# Reshaping a nanobody against a RelE/StbE family toxin

The starting design was a 125-residue nanobody modelled against a RelE/StbE family addiction module toxin from Methanomicrobiales.

Target sequence: MTEYEMSEKAEKYLAKNRSIKELILKKLKYCLEEHLFDVLGECDKHELKGNLNGLWRLKVPHKRVVVYEPVGVRPYRHAKIYFIKSEEDYHNWLNSA

Starting nanobody: QVQLVESGGGLVQAGGSLRLACIASGRTSSLITVAWFRQAPGKEREFVAAINFAIDVNYYGESVKGRFTISRDNAKNTVYLQMNRLKPEDTAVYFCAAGTEFNSNVESPNTYDFWGQGTQVTVSS

The predicted pose of the binder on its target:
Amino acid sequence: MTEYEMSEKAEKYLAKNRSIKELILKKLKYCLEEHLFDVLGECDKHELKGNLNGLWRLKVPHKRVVVYEPVGVRPYRHAKIYFIKSEEDYHNWLNSA
Amino acid sequence: QVQLVESGGGLVQAGGSLRLACIASGRTSSLITVAWFRQAPGKEREFVAAINFAIDVNYYGESVKGRFTISRDNAKNTVYLQMNRLKPEDTAVYFCAAGTEFNSNVESPNTYDFWGQGTQVTVSS
């Protein structure tokens, strides 16, 4: 499986939130690297609507949301992670977008 | 319905700086990506820089990376291109472009729905 890539913003977010980082990284590896294309109940992800179509969100531990884009061409498509936010900040972002 | 107007172009000596502005009017709340392209006589249009408001990411063409900075002033619906350490090779007409749908292929002109008329930048040696 192709490894995900993480934006500098997402890396900085995890660096600032070290106590939750390990569990979030485990979820990212499982849902976005090992099972990017699988429909698994443990991976609460869906594509965003409207003018944000093409972006996806994945719910991760500690009530955080990861926004990512599947990029690349077959068979090497992978997730490009743009940012990580709290559920509240994610919904504020979604409503402002 | 978005109109884009570029400003800040002109003549500058090599090593100098200019700041271009792209001023958007109309239904500007629908904009997701704003980019700068440039075109020199006899050459194909070249991607310079882009900013994506939805994911807060800035993009730069390889030839300008480290010298140019793109930014936005939310209060004024204005996107700036700060151009430092200008070279004669930067001489071109600079165009502002904007798109309303998410598309990470920012270097393609087809990503953009609206275009300004361009502003001339001339860098003398």

Numbering runs sequentially along each chain, without an antibody scheme. All structures and effects on binding described here come from computation, not experiment.

In CDR2, the nanobody's A54 and I55 made backbone hydrogen bonds to target W93 and K9, respectively, and D56 formed a salt bridge with K9. I55 and V57 rested on target Y82, with I55 also reaching target L55. In CDR3, F102 lay along the target loop running from N51 to L55, while S104 hydrogen-bonded to target E69. I32 of CDR1 leaned on target N51.

All replacements were in the nanobody, and each design was built from the best one so far, called the parent.

## Design 1: I55L

I55 in CDR2 packed against target L55 and Y82, and its backbone bonded to target K9. Replacing it with leucine was predicted to be harmful. The leucine kept the K9 bond and the Y82 contact but no longer reached target L55, and the neighbouring D56 lost its salt bridge. Moving the side-chain branch may have changed how CDR2 settled in this parent.

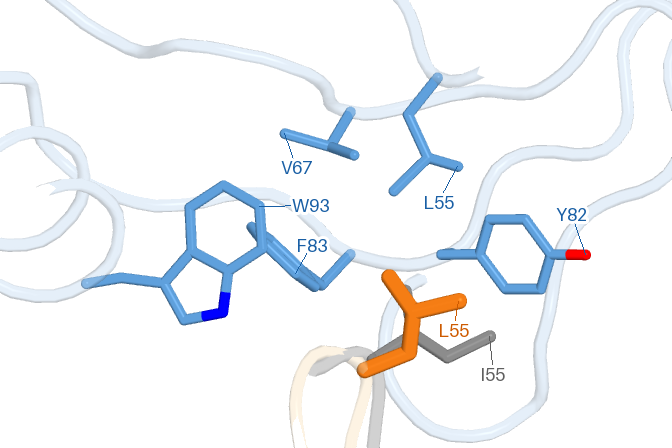
I55L among target L55, Y82, F83 and W93, with the old side chain gray, the new one orange and target residues blue. In every panel, a dashed line is a polar contact in that particular model; the text counts only contacts that most of the models share.

## Design 2: F102I

F102 in CDR3 touched target L52, G54, L55 and E69, and shared a main-chain hydrogen bond with target N51. With isoleucine here, predicted binding was much weaker. The complex could not be modelled with confidence. A short, branched side chain probably could not cover the surface that the flat ring had spanned.

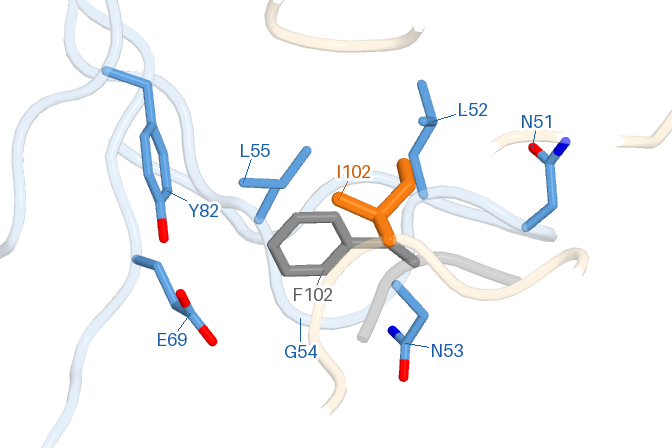
F102I laid onto the earlier design's pose, beside target N51, L52, G54, L55 and E69.

## Design 3: D56G

D56 in CDR2 paired its negative charge with target K9. Glycine was predicted to be very harmful. No reliable pose emerged. Besides removing the charge, glycine gives the backbone more freedom, so it may have loosened the loop carrying several other contacts.

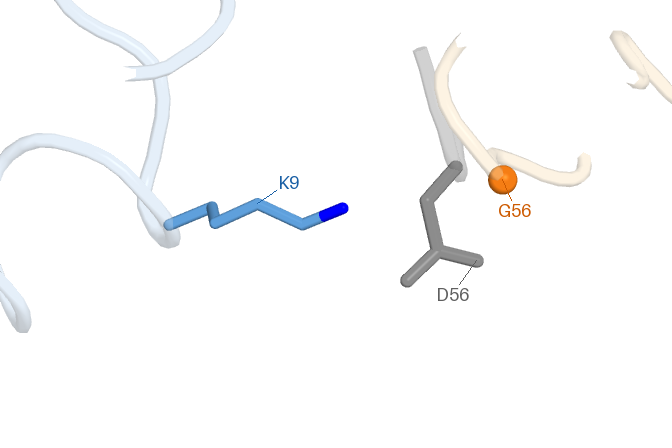
D56G next to target K9.

## Design 4: I55L/F102L/S104R

These replacements involved both main contact loops: I55 on target L55 and Y82, F102 along the target's N51 loop, and S104 at target E69. Predicted binding became far weaker, and the nanobody's placement was uncertain. Arginine might in principle pair with E69, but any such benefit was not evident. Loss of the phenylalanine ring was a plausible cause, though the three effects could not be separated.

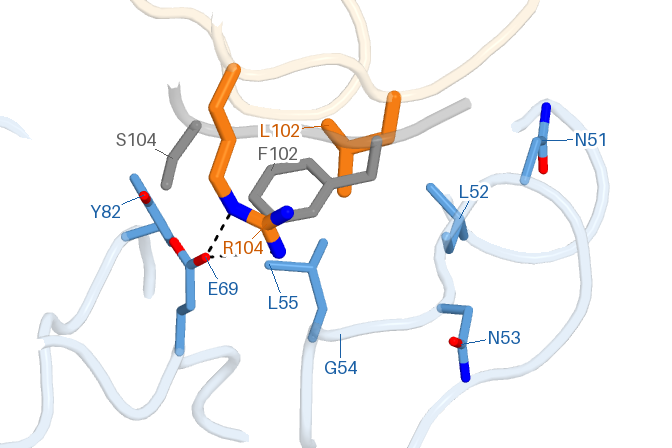
F102L and S104R with target N51, L52, L55, E69 and Y82.

## Design 5: S104T

The hydroxyl of S104 in CDR3 hydrogen-bonded to target E69. Threonine, which keeps a hydroxyl and adds a methyl group, gave weaker predicted binding. The model was too uncertain to show whether the bond survived. The extra branch may have crowded the site or turned the hydroxyl away.

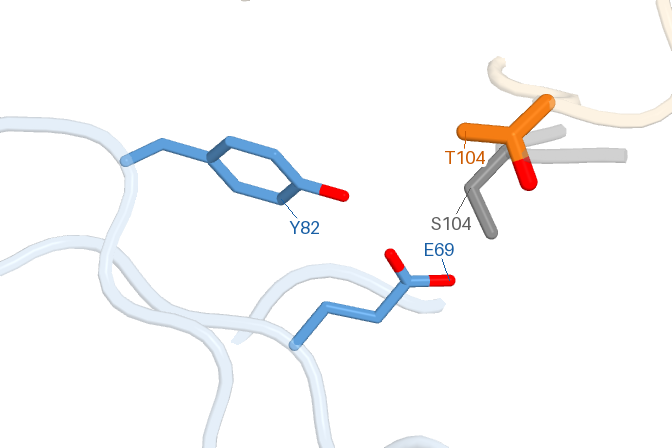
S104T near target E69 and Y82.

## Design 6: I32Q/V57Y/F102M

I32 rested on target N51, V57 on target Y82, and F102 on the loop around target L52. The combination was predicted to be strongly harmful and yielded no dependable pose. It made one hydrophobic contact polar, enlarged another and exchanged a rigid ring for a flexible chain. Any of these could have disturbed the fit.

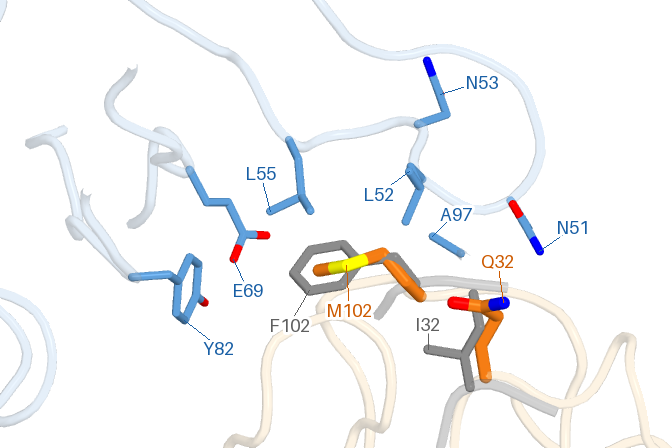
F102M and I32Q with target N51, L52, L55, E69 and Y82.

## Design 7: I32M/A54D/V57T

Here I32 and V57, which touched target N51 and Y82, were replaced along with A54, whose backbone bonded to target W93. Predicted binding was again much weaker, with no well-defined placement. Aspartate may have been unwelcome near the carbonyl oxygens at the end of the W93 helix, and threonine would have offered Y82 a more polar partner. Neither was tested alone.

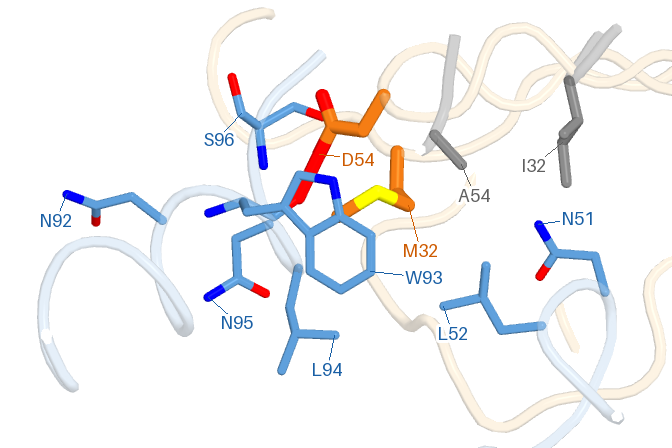
A54D and I32M with target N51, L52, W93, L94 and S96.

## Design 8: A54K

A54 in CDR2 engaged the target only through its backbone bond to W93. Lysine was predicted to be helpful, and this design became the parent.

K54 kept that bond, packed against target L52 and W93, and added hydrogen bonds to the backbones of target W93 and S96 and to the S96 side chain. Nanobody E101 also came into contact with target N51. Lysine probably suited this spot because its hydrocarbon stem could lie on nonpolar residues while its amino group reached oxygens at the helix end.

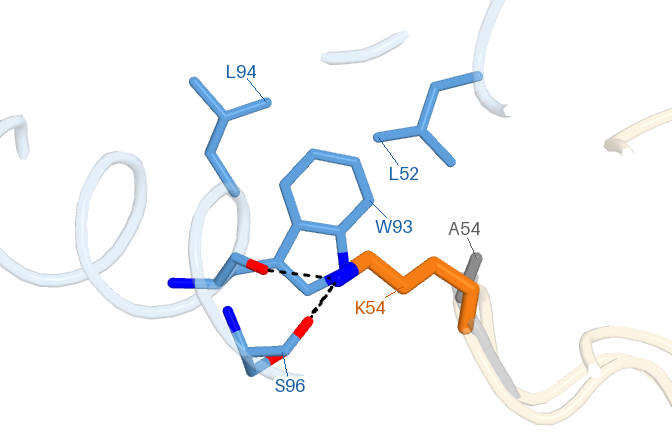
A54K beside target L52, W93, L94 and S96.

## Design 9: Y59W/S104R

Y59, at the edge of CDR2, only grazed target Y82, while S104 bonded to target E69. Enlarging both was predicted to be very harmful. No trustworthy pose was obtained. As in design 4, placing arginine opposite E69 brought no apparent reward, perhaps for lack of room, although the tryptophan could also have been responsible.

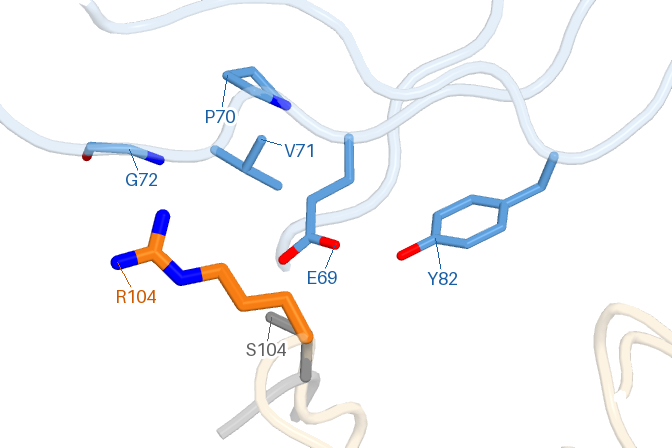
S104R near target E69, P70, V71 and Y82.

## Design 10: I55L/E101R

In this parent, I55 touched target Y82 and held its backbone bond to target K9, while E101 in CDR3 lay against target N51. Predicted binding was stronger, and both replacements were carried forward.

The leucine packed on target L55 as well as Y82, R101 stayed on N51, and K54 gained a hydrogen bond to the backbone of target L94. The D56 salt bridge disappeared, suggesting that it was dispensable here. Since I55L alone had been unfavourable in design 1, either K54 or R101 may have changed its context, or the arginine may have supplied the gain itself.

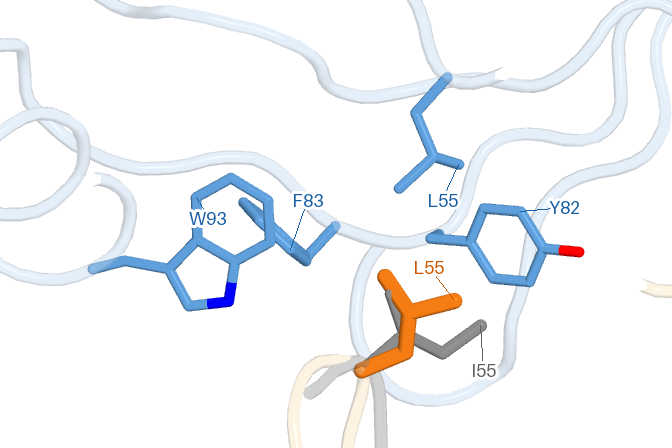
I55L among target L55, Y82, F83 and W93.

## Design 11: D56W/R101N/F102S

By now D56 merely brushed target K9. R101 lay on target N51, and F102 still spanned target L52, G54, L55 and E69. Replacing all three gave far weaker predicted binding and an unresolved pose. Serine could hardly have supplied the ring's packing surface, which fitted design 2, but the other replacements may have contributed.

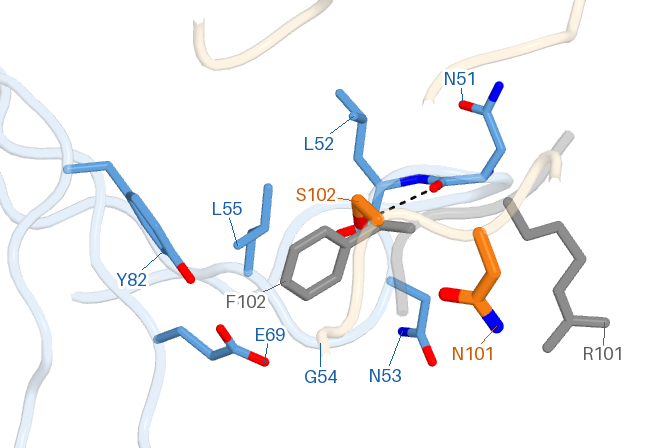
F102S and R101N with target N51, L52, G54, L55 and E69.

## Design 12: F53L/G99A/T111I

F53 in CDR2 and G99 and T111 in CDR3 had no persistent contact with the target. The set was predicted to be helpful and became the new parent. None of the new residues made steady target contacts either, so direct interactions did not explain the gain. They may have supported the loop conformations, with alanine, for example, restricting the backbone more than glycine.

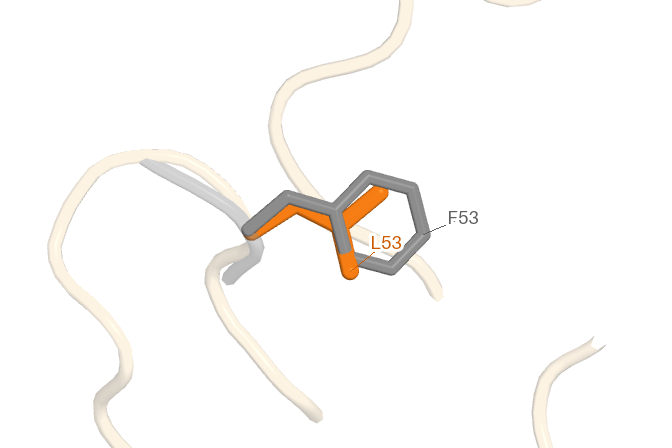
F53L, with no target residue close enough to be drawn.

## Design 13: L55Y

The nanobody's L55 now packed against target L55, Y82 and F83, still with its backbone bond to target K9. Tyrosine made predicted binding much weaker. The nanobody could no longer be placed with confidence. The larger ring may not have fitted this hydrophobic patch, and burying its hydroxyl could have added a cost.

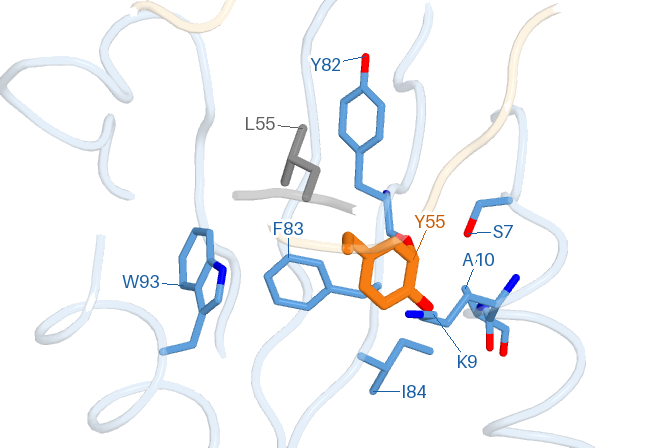
L55Y near target K9, Y82, F83 and W93.

## Design 14: L55F/R101T

Nanobody L55 sat on the patch formed by target L55, Y82 and F83, and R101 touched target N51. The pair of replacements was predicted to be strongly harmful.

F55 kept the leucine's contacts and also reached target V67 and W93, while T101 remained on N51. However, V57 lost target Y82 and F102 lost target G54. The ring may have gained local contacts by displacing its neighbours, although losing the arginine could also have mattered.

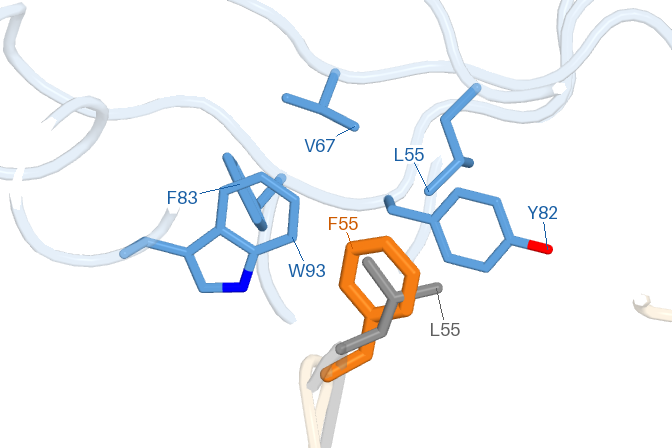
L55F among target L55, V67, Y82, F83 and W93.

## Design 15: L55I/F102P

This design restored isoleucine at position 55, over target Y82 and F83, and put proline in place of F102, whose main chain bonded to target N51. Predicted binding was far weaker, and the model gave no credible pose. Proline was the likelier cause, since it removes the aromatic ring, constrains the backbone and lacks an amide hydrogen, but the reversion may have added to the loss.

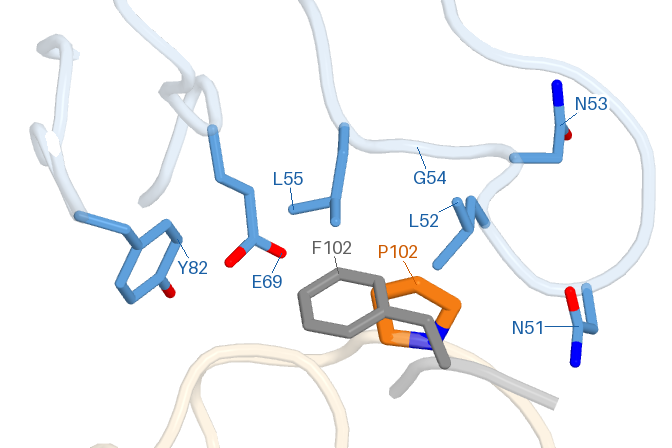
F102P beside target N51, L52, G54, L55 and E69.

## Design 16: S29W/K54I/L55V

S29 in CDR1 lightly touched target A97. K54 packed on target L52 and W93 and bonded to W93 and S96, while nanobody L55 covered target L55, Y82 and F83. Together the replacements were predicted to be harmful.

W29 found no lasting contact. I54 kept its backbone bond and touched target W93 and A97, but lacked lysine's side-chain hydrogen bonds, and V55 retained only Y82. The D56 salt bridge returned, T100 made a backbone bond to target N51, and F102 reached Y82. These gains apparently did not make up for the shorter CDR2 side chains.

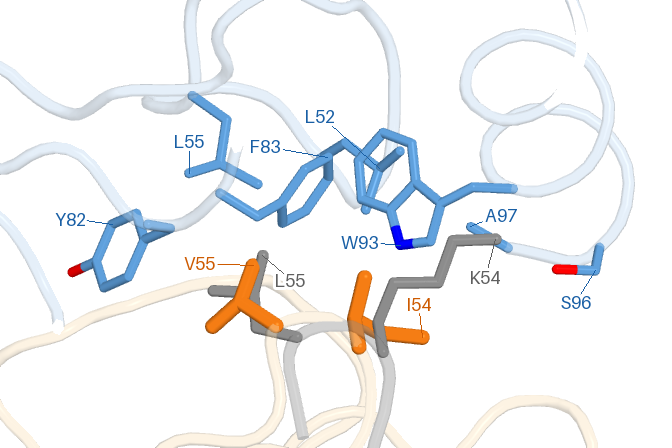
K54I and L55V with target L52, L55, Y82, F83, W93 and S96.

## The final design and what the target favours

Design 12 was the best overall, carrying F53L/A54K/I55L/G99A/E101R/T111I. Its predicted binding was much stronger than that of the starting design, and its interface was modelled with confidence.

Final nanobody: QVQLVESGGGLVQAGGSLRLACIASGRTSSLITVAWFRQAPGKEREFVAAINLKLDVNYYGESVKGRFTISRDNAKNTVYLQMNRLKPEDTAVYFCAAATRFNSNVESPNIYDFWGQGTQVTVSS

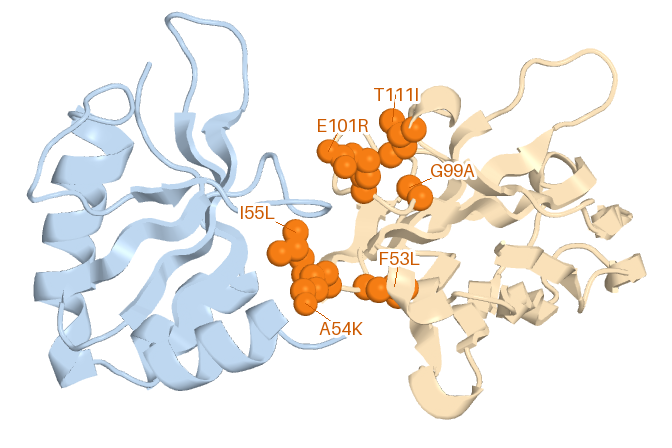
The whole final complex, with the target pale blue, the nanobody pale orange and side chains that differ from the start as orange spheres.

The predictions favoured an interface carried by nanobody positions 54, 55 and 102. Position 54 did best with lysine, long enough to pack on target L52 and W93 and donate hydrogen bonds around S96. Position 55 suited a medium-sized aliphatic residue on target L55, Y82 and F83, with leucine in the best combination. Position 102 called for phenylalanine along the N51 loop, as every design replacing it had much weaker predicted binding.

Around these, the best model kept a small serine at 104 for target E69, V57 on Y82, and I32 and R101 on N51. The noncontacting L53, A99 and I111 were supported only as a set.

The predictions argued against aromatic bulk at 55, loss of the ring at 102, larger side chains at 104, and glycine at 56, even though the salt bridge to target K9 was absent from the best design.